# Designing an antibody against a DUF559 protein

The target is a DUF559 domain-containing protein from Modestobacter, and the sequence used may be just one domain of it. The site is a mostly helical surface with adjoining loops, offering aromatic, aliphatic and charged side chains.

Target sequence: MLDPRAQSRPESLTRYWLGTSDLPAPELQLPVTDRRGRVVAHGDLGYSRWKVLLEYEGRQHAEAGQFDRDIDRYSLMAAGGWLVLRFARRHLTGPWTVVNRTRGALLSQGWRPGQG

Starting antibody Fv: VH: EVQLVESGPALVKPTQTLTLTCSFSGFSLSTSEVAISWIRQPPGKALEWLALILILDGSDYITYSSSLKTRLTISKDTSKSQVVLTMTNMDPVDTATYYCARLTHYGEPGDKVLGLWGRGTLVTVSS VL: QPVLTQPPSASGTPGQRVTISCSGSSSNIGIGAVSWYQQVPGTAPKLLIYGNSYRPSGVPDRFSGSKSATSASLAISGLQSEDEADYYCAAFDLGSETYAVFGGGTKLTVL

The predicted pose of the binder on its target:
Amino acid sequence: MLDPRAQSRPESLTRYWLGTSDLPAPELQLPVTDRRGRVVAHGDLGYSRWKVLLEYEGRQHAEAGQFDRDIDRYSLMAAGGWLVLRFARRHLTGPWTVVNRTRGALLSQGWRPGQG
Amino acid sequence: EVQLVESGPALVKPTQTLTLTCSFSGFSLSTSEVAISWIRQPPGKALEWLALILILDGSDYITYSSSLKTRLTISKDTSKSQVVLTMTNMDPVDTATYYCARLTHYGEPGDKVLGLWGRGTLVTVSS
Amino acid sequence: QPVLTQPPSASGTPGQRVTISCSGSSSNIGIGAVSWYQQVPGTAPKLLIYGNSYRPSGVPDRFSGSKSATSASLAISGLQSEDEADYYCAAFDLGSETYAVFGGGTKLTVL
Repeated sequence: MLDPRAQSRPESLTRYWLGTSDLPAPELQLPVTDRRGRVVAHGDLGYSRWKVLLEYEGRQHAEAGQFDRDIDRYSLMAAGGWLVLRFARRHLTGPWTVVNRTRGALLSQGWRPGQG
Repeated sequence: EVQLVESGPALVKPTQTLTLTCSFSGFSLSTSEVAISWIRQPPGKALEWLALILILDGSDYITYSSSLKTRLTISKDTSKSQVVLTMTNMDPVDTATYYCARLTHYGEPGDKVLGLWGRGTLVTVSS
Repeated sequence: QPVLTQPPSASGTPGQRVTISCSGSSSNIGIGAVSWYQQVPGTAPKLLIYGNSYRPSGVPDRFSGSKSATSASLAISGLQSEDEADYYCAAFDLGSETYAVFGGGTKLTVL
């Protein structure tokens, strides 16, 4: 186990599928900042330059209070200009949904083809 | 040295099931990431992708060509360093050279491509 | 009827620059990375270009690739007699959920 953050989790598969495309390589454990530049959270996978975060939806089954904490977290991220994509297990059977939606999110956040 | 070698029958009768084996050396299916694909090429024609098995952190993810998926099964045998493709209900139009290939991992965007190919094995389907 | 369209043939003389086009759509080249393969007759394909424009180790820098919108191009500068081969472009295709769709191939003749 060389990277416990990537332990056969949906993040590893999502990163693999993105690697089949010409999209920039995503960051692991990226800082999520508010409008003042303060770090308010860390995301598992995403793009800090374009404020795009990729999340796997299945983690939200852990606790009764998890839904309430997620509401606050997503509101803070949106106020900071972050676009959050959520993927379920059914979206990770191949590269198609992940690549297509991530490309759309990056374009909407100002990324252009040919940027690193 | 990484090598892939295809093996299987040279001649198959219509309606029979084809079983092809990709044997490899120089890497292990128990590593954190490896992907093996099958591709075929009818004589004098273009390449056609068939299937992919991705082994990632101990889990297998399999994708088939949508037009052939009802006829294809891909599996692995880690102890024998092999990946196996089975194709049912063979027809003369399935006559082709069949290749296995390992996907690359260069670290650049778009690097999951067919970088290392076996020699191929010709399979003729004839009555 | 390949999903990606290539001219069926191309030719040049030694030392020339030749380009091979690959035309696709928004569901393949437009959203995915393009790779190129060289196939000398009687042999397996060999990867030339990945990620639109990167060369794997061992591929001479006279081979270059590019992509614009839904089309891709392979350029071969300083053409040599050993470049005579078939050339295939490839990309994944969203519409058919196919990991690699290939062009029909271009037979390059070195005159």

All structures and binding effects here come from computation, and none is measured. Numbering runs sequentially along each chain. Antibody residues are always marked heavy or light, and unmarked residues belong to the target. Each candidate is built on, and compared with, the best design so far, called the working design.

## 1. Heavy 56, light 92 and 98

Heavy leucine 56 to tyrosine changes a CDR-H2 contact with Ser12 and Leu13. In CDR-L3, light phenylalanine 92 to tyrosine alters a ring against Trp96 and Val99, and light threonine 98 to leucine replaces a residue grazing Trp96. Do these mutations weaken the predicted interaction?

Yes, greatly, and the starting design stays. No reliable binding arrangement emerges. Light Tyr92 may put a hydroxyl in nonpolar surroundings, but the three mutations cannot be separated here.

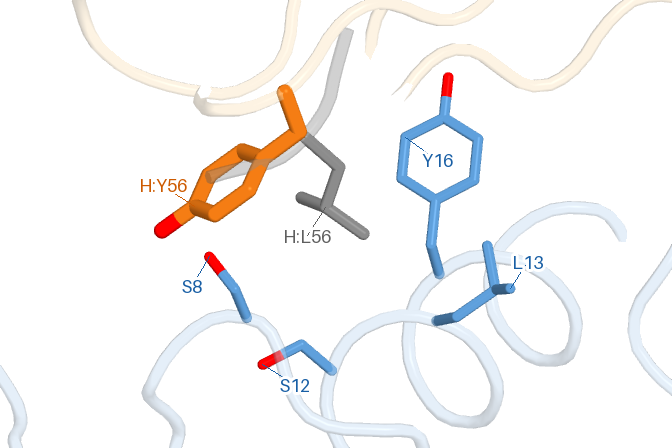
Heavy leucine 56 to tyrosine, overlaid on the earlier pose near Ser12, Leu13 and Tyr16, with the old side chain gray, the new orange and target residues blue. Each close-up shows one of several predicted models, with close polar atoms joined by dashes; the description keeps to bonds found in a majority of the models.

## 2. Heavy 110, light 31 and 97

Heavy glycine 110 to asparagine changes a CDR-H3 residue whose backbone hydrogen-bonds to Gly19 and Ser21. Light isoleucine 31 to valine (CDR-L1) shortens a contact with Arg103, and light glutamate 97 to histidine (CDR-L3) alters one with Trp96. Which way does predicted affinity move?

Downward, so the candidate is dropped. Heavy Asn110 and the backbone of light Val31 hydrogen-bond to Asp22, and the valine still meets Arg103. However, the glycine's backbone bonds vanish and light His97 loses Trp96, probably outweighing the gains.

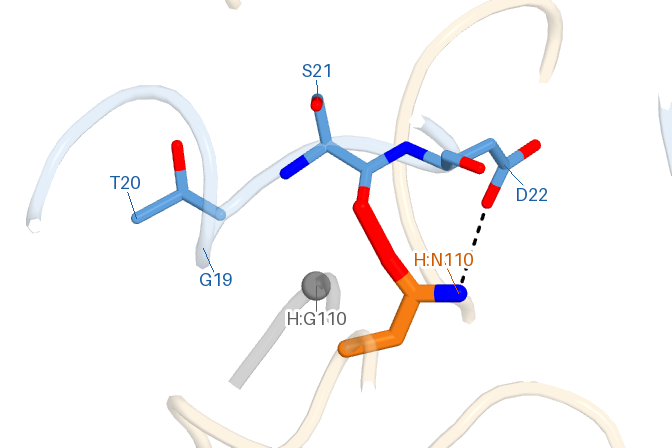
Heavy glycine 110 to asparagine, with Gly19, Ser21 and Asp22.

## 3. Heavy 54 and 61, light 30

In CDR-H2, heavy leucine 54 to methionine alters a contact with Tyr16 and Trp17, and heavy tyrosine 61 to glutamine removes a ring from Leu13. Light glycine 30 to leucine (CDR-L1) changes a residue whose backbone bonds to Arg103. Is the target predicted to be held more firmly?

No, far less firmly, and nothing is kept. The antibody finds no convincing placement. Glutamine may cover Leu13 poorly, or leucine may restrict a backbone that needs glycine's freedom.

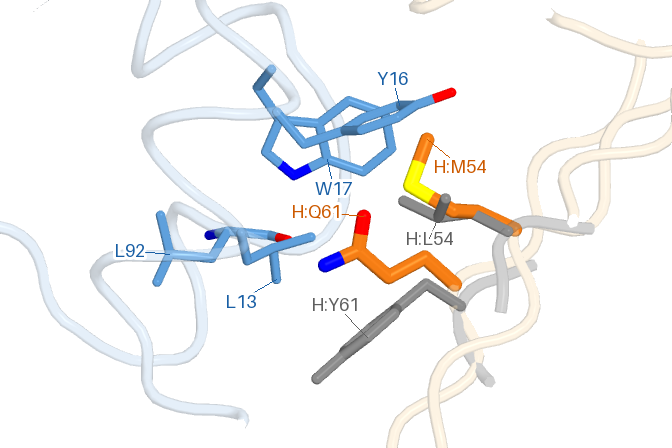
Heavy leucine 54 to methionine and heavy tyrosine 61 to glutamine, overlaid on the earlier pose near Leu13, Tyr16 and Trp17.

## 4. Heavy 109, light 31 and 93

Heavy proline 109 to aspartate (CDR-H3) changes a residue against Asp22, and light isoleucine 31 to tyrosine enlarges one against Arg103. Light aspartate 93 to glutamate (CDR-L3) lengthens one skimming Trp96. Should we worry about binding?

Yes, it is predicted to worsen sharply, so the working design stands. With no dependable complex to inspect, one plausible cause is repulsion between heavy Asp109 and Asp22.

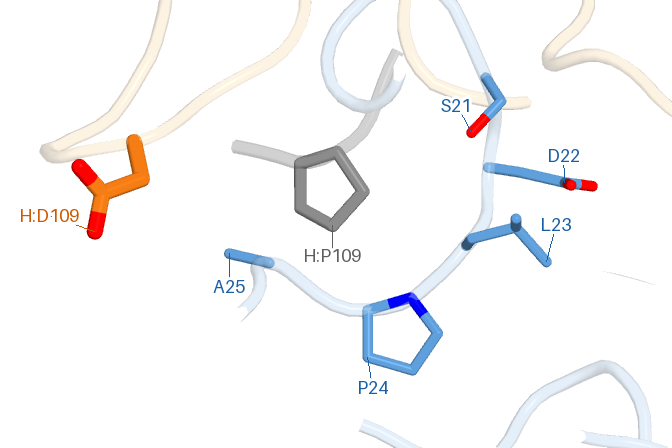
Heavy proline 109 to aspartate, overlaid on the earlier pose near Ser21, Asp22 and Leu23.

## 5. Heavy 56, 57 and 110

Heavy leucine 56 to isoleucine reshapes the contact with Ser12 and Leu13, while heavy aspartate 57 to lysine reverses a charge beside Ser8. Heavy glycine 110 to asparagine again alters the partner of Gly19 and Ser21. Does predicted binding survive intact?

No, it weakens severely, and the mutations are discarded. The pose is uncertain. Heavy Asn110 may again disrupt backbone pairing, though this larger drop suggests that its companions matter too.

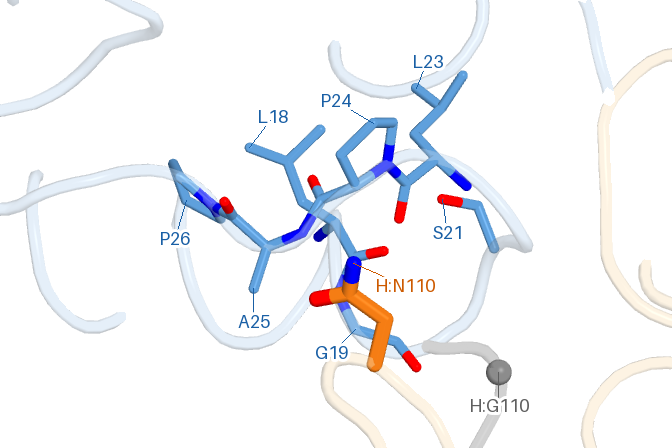
Heavy glycine 110 to asparagine, overlaid on the earlier pose near Gly19, Ser21 and Leu23.

## 6. Heavy 61, 109 and 112

Heavy tyrosine 61 to tryptophan enlarges the ring on Leu13, and heavy proline 109 to threonine loosens the loop beside Asp22. Heavy lysine 112 to arginine (CDR-H3) changes a residue lying along Tyr16, Gly19 and Thr20. Is this bad news for predicted binding?

Yes, very bad, and the candidate is set aside. No trustworthy fit appears. Arginine keeps the charge, but its broad tip may not fit where lysine does, and tryptophan could also crowd the interface.

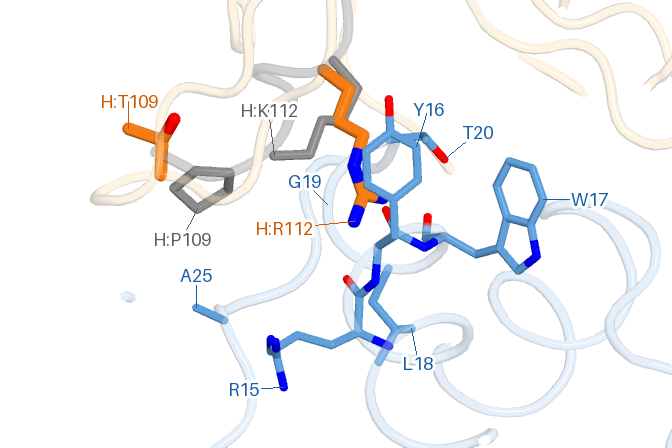
Heavy lysine 112 to arginine and heavy proline 109 to threonine, overlaid on the earlier pose near Tyr16, Gly19 and Thr20.

## 7. Heavy 56 and 112, light 97

This candidate combines heavy leucine 56 to tyrosine, at Ser12 and Leu13, with heavy lysine 112 to arginine, at Tyr16, Gly19 and Thr20. Light glutamate 97 to aspartate shortens a contact with Trp96. Does the modelled interaction weaken?

Yes, markedly, leaving the starting design in place. Again the docking is unresolved. Heavy Arg112 recurs from candidate 6, which makes it a suspect without isolating it.

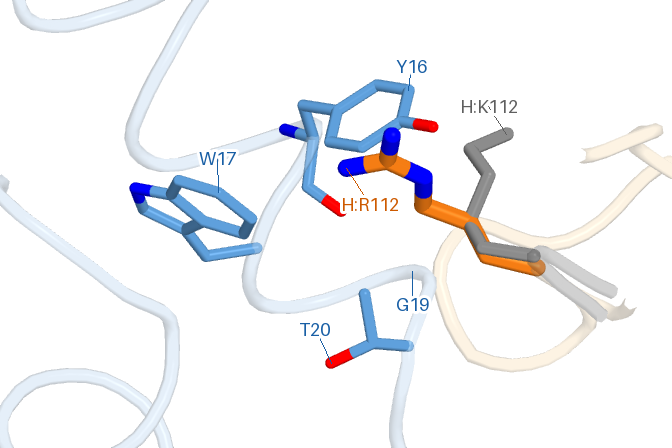
Heavy lysine 112 to arginine, overlaid on the earlier pose near Tyr16, Gly19 and Thr20.

## 8. Heavy 56, light 96 and 98

Heavy leucine 56 to tyrosine, at Ser12 and Leu13, now joins light threonine 98 to leucine, at the edge of Trp96. Light serine 96 to glutamate changes a CDR-L3 residue with no lasting target contact. Which way does predicted affinity move?

Upward, and this becomes the working design. In a shifted pose, heavy Tyr56 also reaches Tyr16, light Leu98 rests against Trp17 and Thr20, and light Glu96 brushes Thr93, Gly94 and Pro95. Heavy Glu33 gains a salt bridge with Arg15, while contacts with Ser8 and Asp22 are among those lost.

Better coverage of nonpolar surface may explain the gain. Candidate 1 shares the tyrosine and leucine, so the difference lies in adding light Glu96, keeping light Phe92, or both.

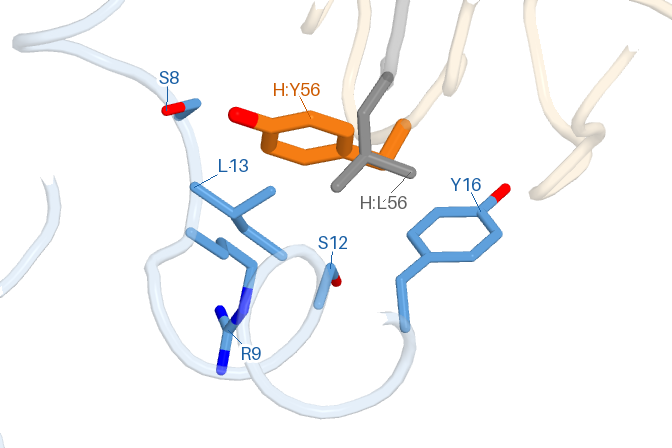
Heavy leucine 56 to tyrosine, with Ser12, Leu13 and Tyr16.

## 9. Light 32, 92 and 97

Light glycine 32 to alanine (CDR-L1) adds a methyl where the loop skims Thr20, Ser21 and Asp22. Light phenylalanine 92 to tyrosine alters a ring now against Thr20, and light glutamate 97 to aspartate shortens a residue grazing Pro95. Is the predicted grip firmer?

No, much looser, and candidate 8 remains the working design. No credible complex forms in the model. Light Tyr92 and light Asp97 have each accompanied a steep drop before, so either may contribute.

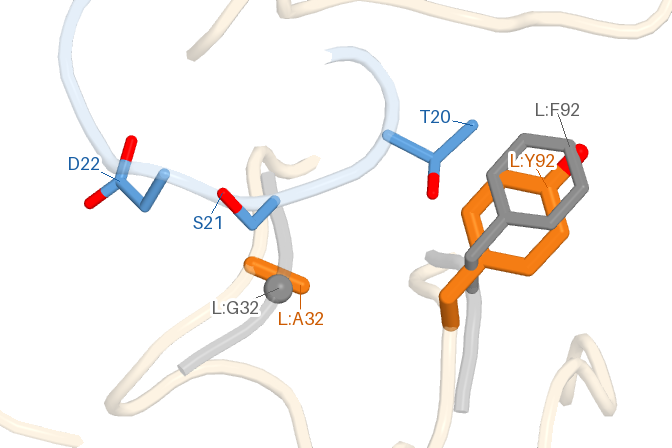
Light glycine 32 to alanine and light phenylalanine 92 to tyrosine, with Thr20, Ser21 and Asp22.

## 10. Heavy 60, light 32 and 95

Heavy aspartate 60 to leucine changes a CDR-H2 residue without a persistent contact. Light glycine 32 to arginine adds bulk beside Thr20, Ser21 and Asp22. Light glycine 95 to arginine (CDR-L3) changes a residue whose backbone bonds to Trp96. Is there cause for concern?

Yes, expected binding falls steeply, and none is retained. The placement is unreliable. Although Asp22 offers an opposite charge, light Arg32 may be too large for the space.

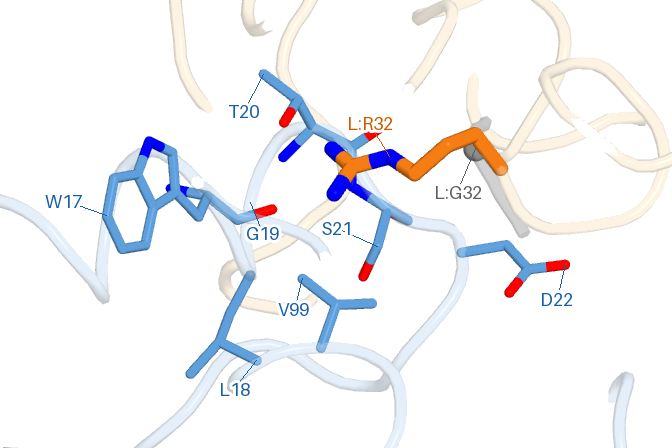
Light glycine 32 to arginine, overlaid on the earlier pose near Thr20, Ser21 and Asp22.

## 11. Heavy 54 and 103, light 95

Heavy leucine 54 to valine and heavy leucine 103 to alanine (CDR-H3) both shrink side chains against Tyr16. Light glycine 95 to aspartate puts a charge at the backbone link to Trp96. Does modelled binding come through intact?

No, it suffers badly, so the working design is unchanged. The prediction settles on no clear pose. Trimming both leucines may leave Tyr16 poorly supported.

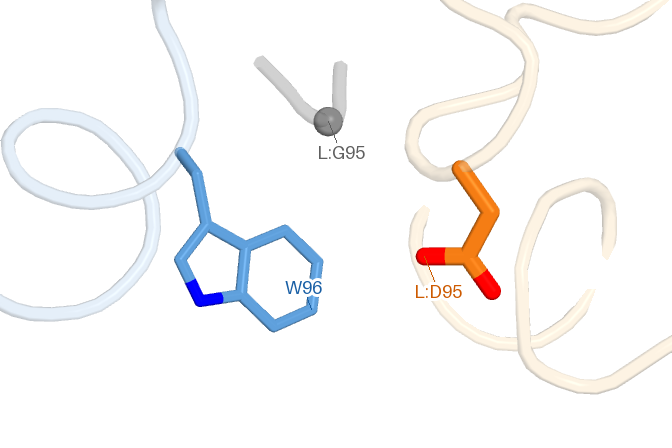
Light glycine 95 to aspartate, overlaid on the earlier pose near Trp96.

## 12. Heavy 103, light 32 and 95

Heavy leucine 103 to aspartate places an acid against Tyr16. Light glycine 32 to alanine returns beside Thr20, Ser21 and Asp22, and light glycine 95 to methionine alters the backbone partner of Trp96. Is this bad news for predicted binding?

No, it is good news, and all three mutations enter the working design. The pose shifts, and heavy Asp103 both touches and hydrogen-bonds to Tyr16, a pairing unavailable to a leucine or alanine side chain. Light Ala32 just grazes Thr20, and light Met95 makes no consistent contact.

Heavy Leu54 gains Leu13 and light Ile31 gains Val99 and Asn100, while other heavy-chain contacts with Tyr16 disappear. The new bond and repacking plausibly help, but no mutation can take sole credit.

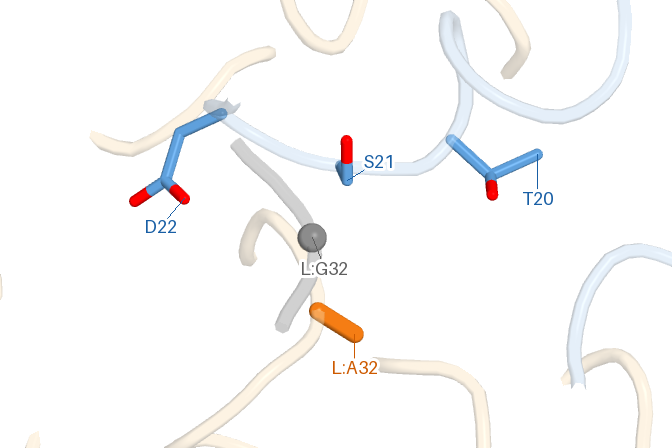
Light glycine 32 to alanine, with Thr20, Ser21 and Asp22.

## 13. Heavy 30, light 94 and 97

Heavy serine 30 to threonine changes a CDR-H1 residue with no regular target partner. In CDR-L3, light leucine 94 to isoleucine reshapes a contact with Trp96 and Asn100, and light glutamate 97 to leucine removes a charge beside Trp96. Do they weaken the computed interaction?

Yes, drastically, and candidate 12 stays. No well-defined complex is available to explain why. Extra hydrophobicity near Trp96 is apparently not enough.

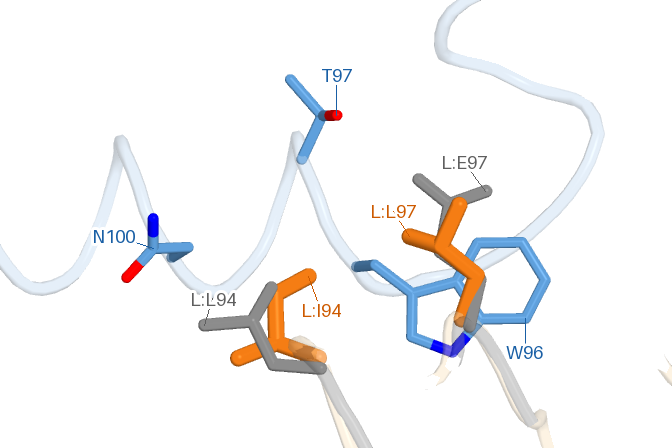
Light leucine 94 to isoleucine and light glutamate 97 to leucine, overlaid on the earlier pose near Trp96 and Asn100.

## 14. Heavy 35 and 110, light 94

Heavy alanine 35 to leucine (CDR-H1) enlarges a residue skimming Tyr16. Heavy glycine 110 to glutamine alters the backbone partner of Gly19 and Ser21, and light leucine 94 to phenylalanine puts a ring at Trp96 and Asn100. Which way does predicted affinity move?

Downward, so these are not kept. In a shifted pose, heavy Leu35 meets Tyr16, and light Phe94 touches Trp17, Thr20, Ser21, Pro95 and Val99 while its backbone bonds to Trp96. But heavy Gln110 keeps only Gly19, heavy Asp111 loses its Gly19 bond, and heavy Asp103 no longer lies against Tyr16. The added packing seems not to repay the disturbance to CDR-H3.

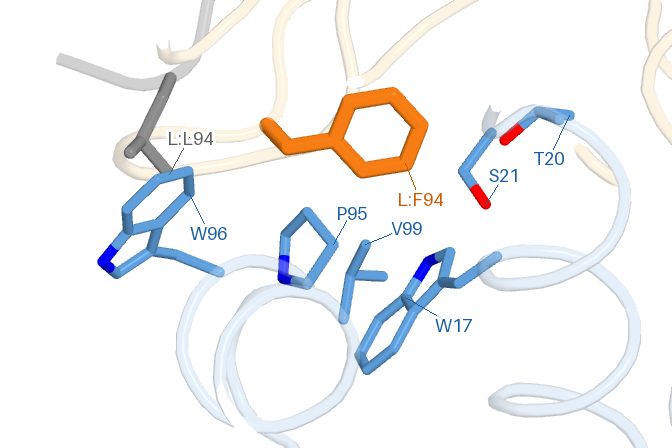
Light leucine 94 to phenylalanine, with the old binder overlaid on the new pose near Trp17, Thr20, Trp96 and Val99.

## What the predictions favor

Candidate 12 is the best overall, with a confidently modelled interface and much stronger predicted binding than the start. It carries heavy Tyr56 and Asp103, and light Ala32, Met95, Glu96 and Leu98.

Final sequence: VH: EVQLVESGPALVKPTQTLTLTCSFSGFSLSTSEVAISWIRQPPGKALEWLALILIYDGSDYITYSSSLKTRLTISKDTSKSQVVLTMTNMDPVDTATYYCARDTHYGEPGDKVLGLWGRGTLVTVSS VL: QPVLTQPPSASGTPGQRVTISCSGSSSNIGIAAVSWYQQVPGTAPKLLIYGNSYRPSGVPDRFSGSKSATSASLAISGLQSEDEADYYCAAFDLMEELYAVFGGGTKLTVL

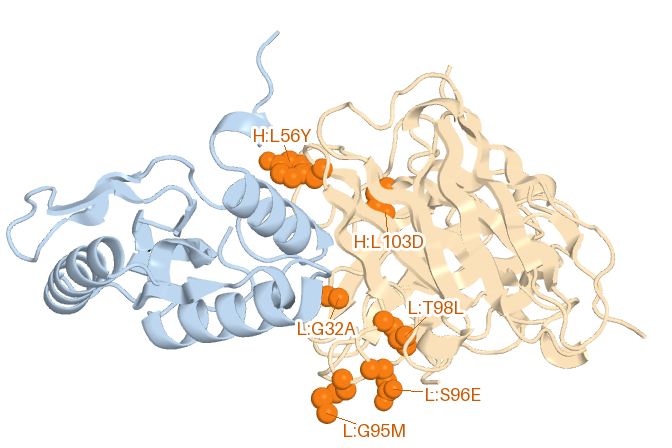
The whole final complex, with the target pale blue, the binder pale orange and side chains that differ from the start as orange spheres.

The predictions favor nonpolar and aromatic cover over Leu13, Tyr16 and Trp17, supplied by heavy Leu54, Tyr56 and Tyr61, with heavy Asp103 accepting a hydrogen bond from Tyr16. Along Gly19 to Ser21, they favor backbone pairing through heavy Gly110, Asp111 and Lys112, with small light Ala32 nearby. Asp22 suits polar and positive partners, here light Asn52 and Lys67. Around Trp96 and Val99, the preferred cover comes from light Ile31, Phe92, Leu94 and Glu97.

The predictions argue against replacing heavy Gly110 or Leu54, placing an acid beside Asp22, or using arginine at light 32. Even conservative swaps deserve caution, notably heavy Arg112, light Tyr92 and light Asp97. Because mutations always come in groups here, these warnings remain inferences about any single position.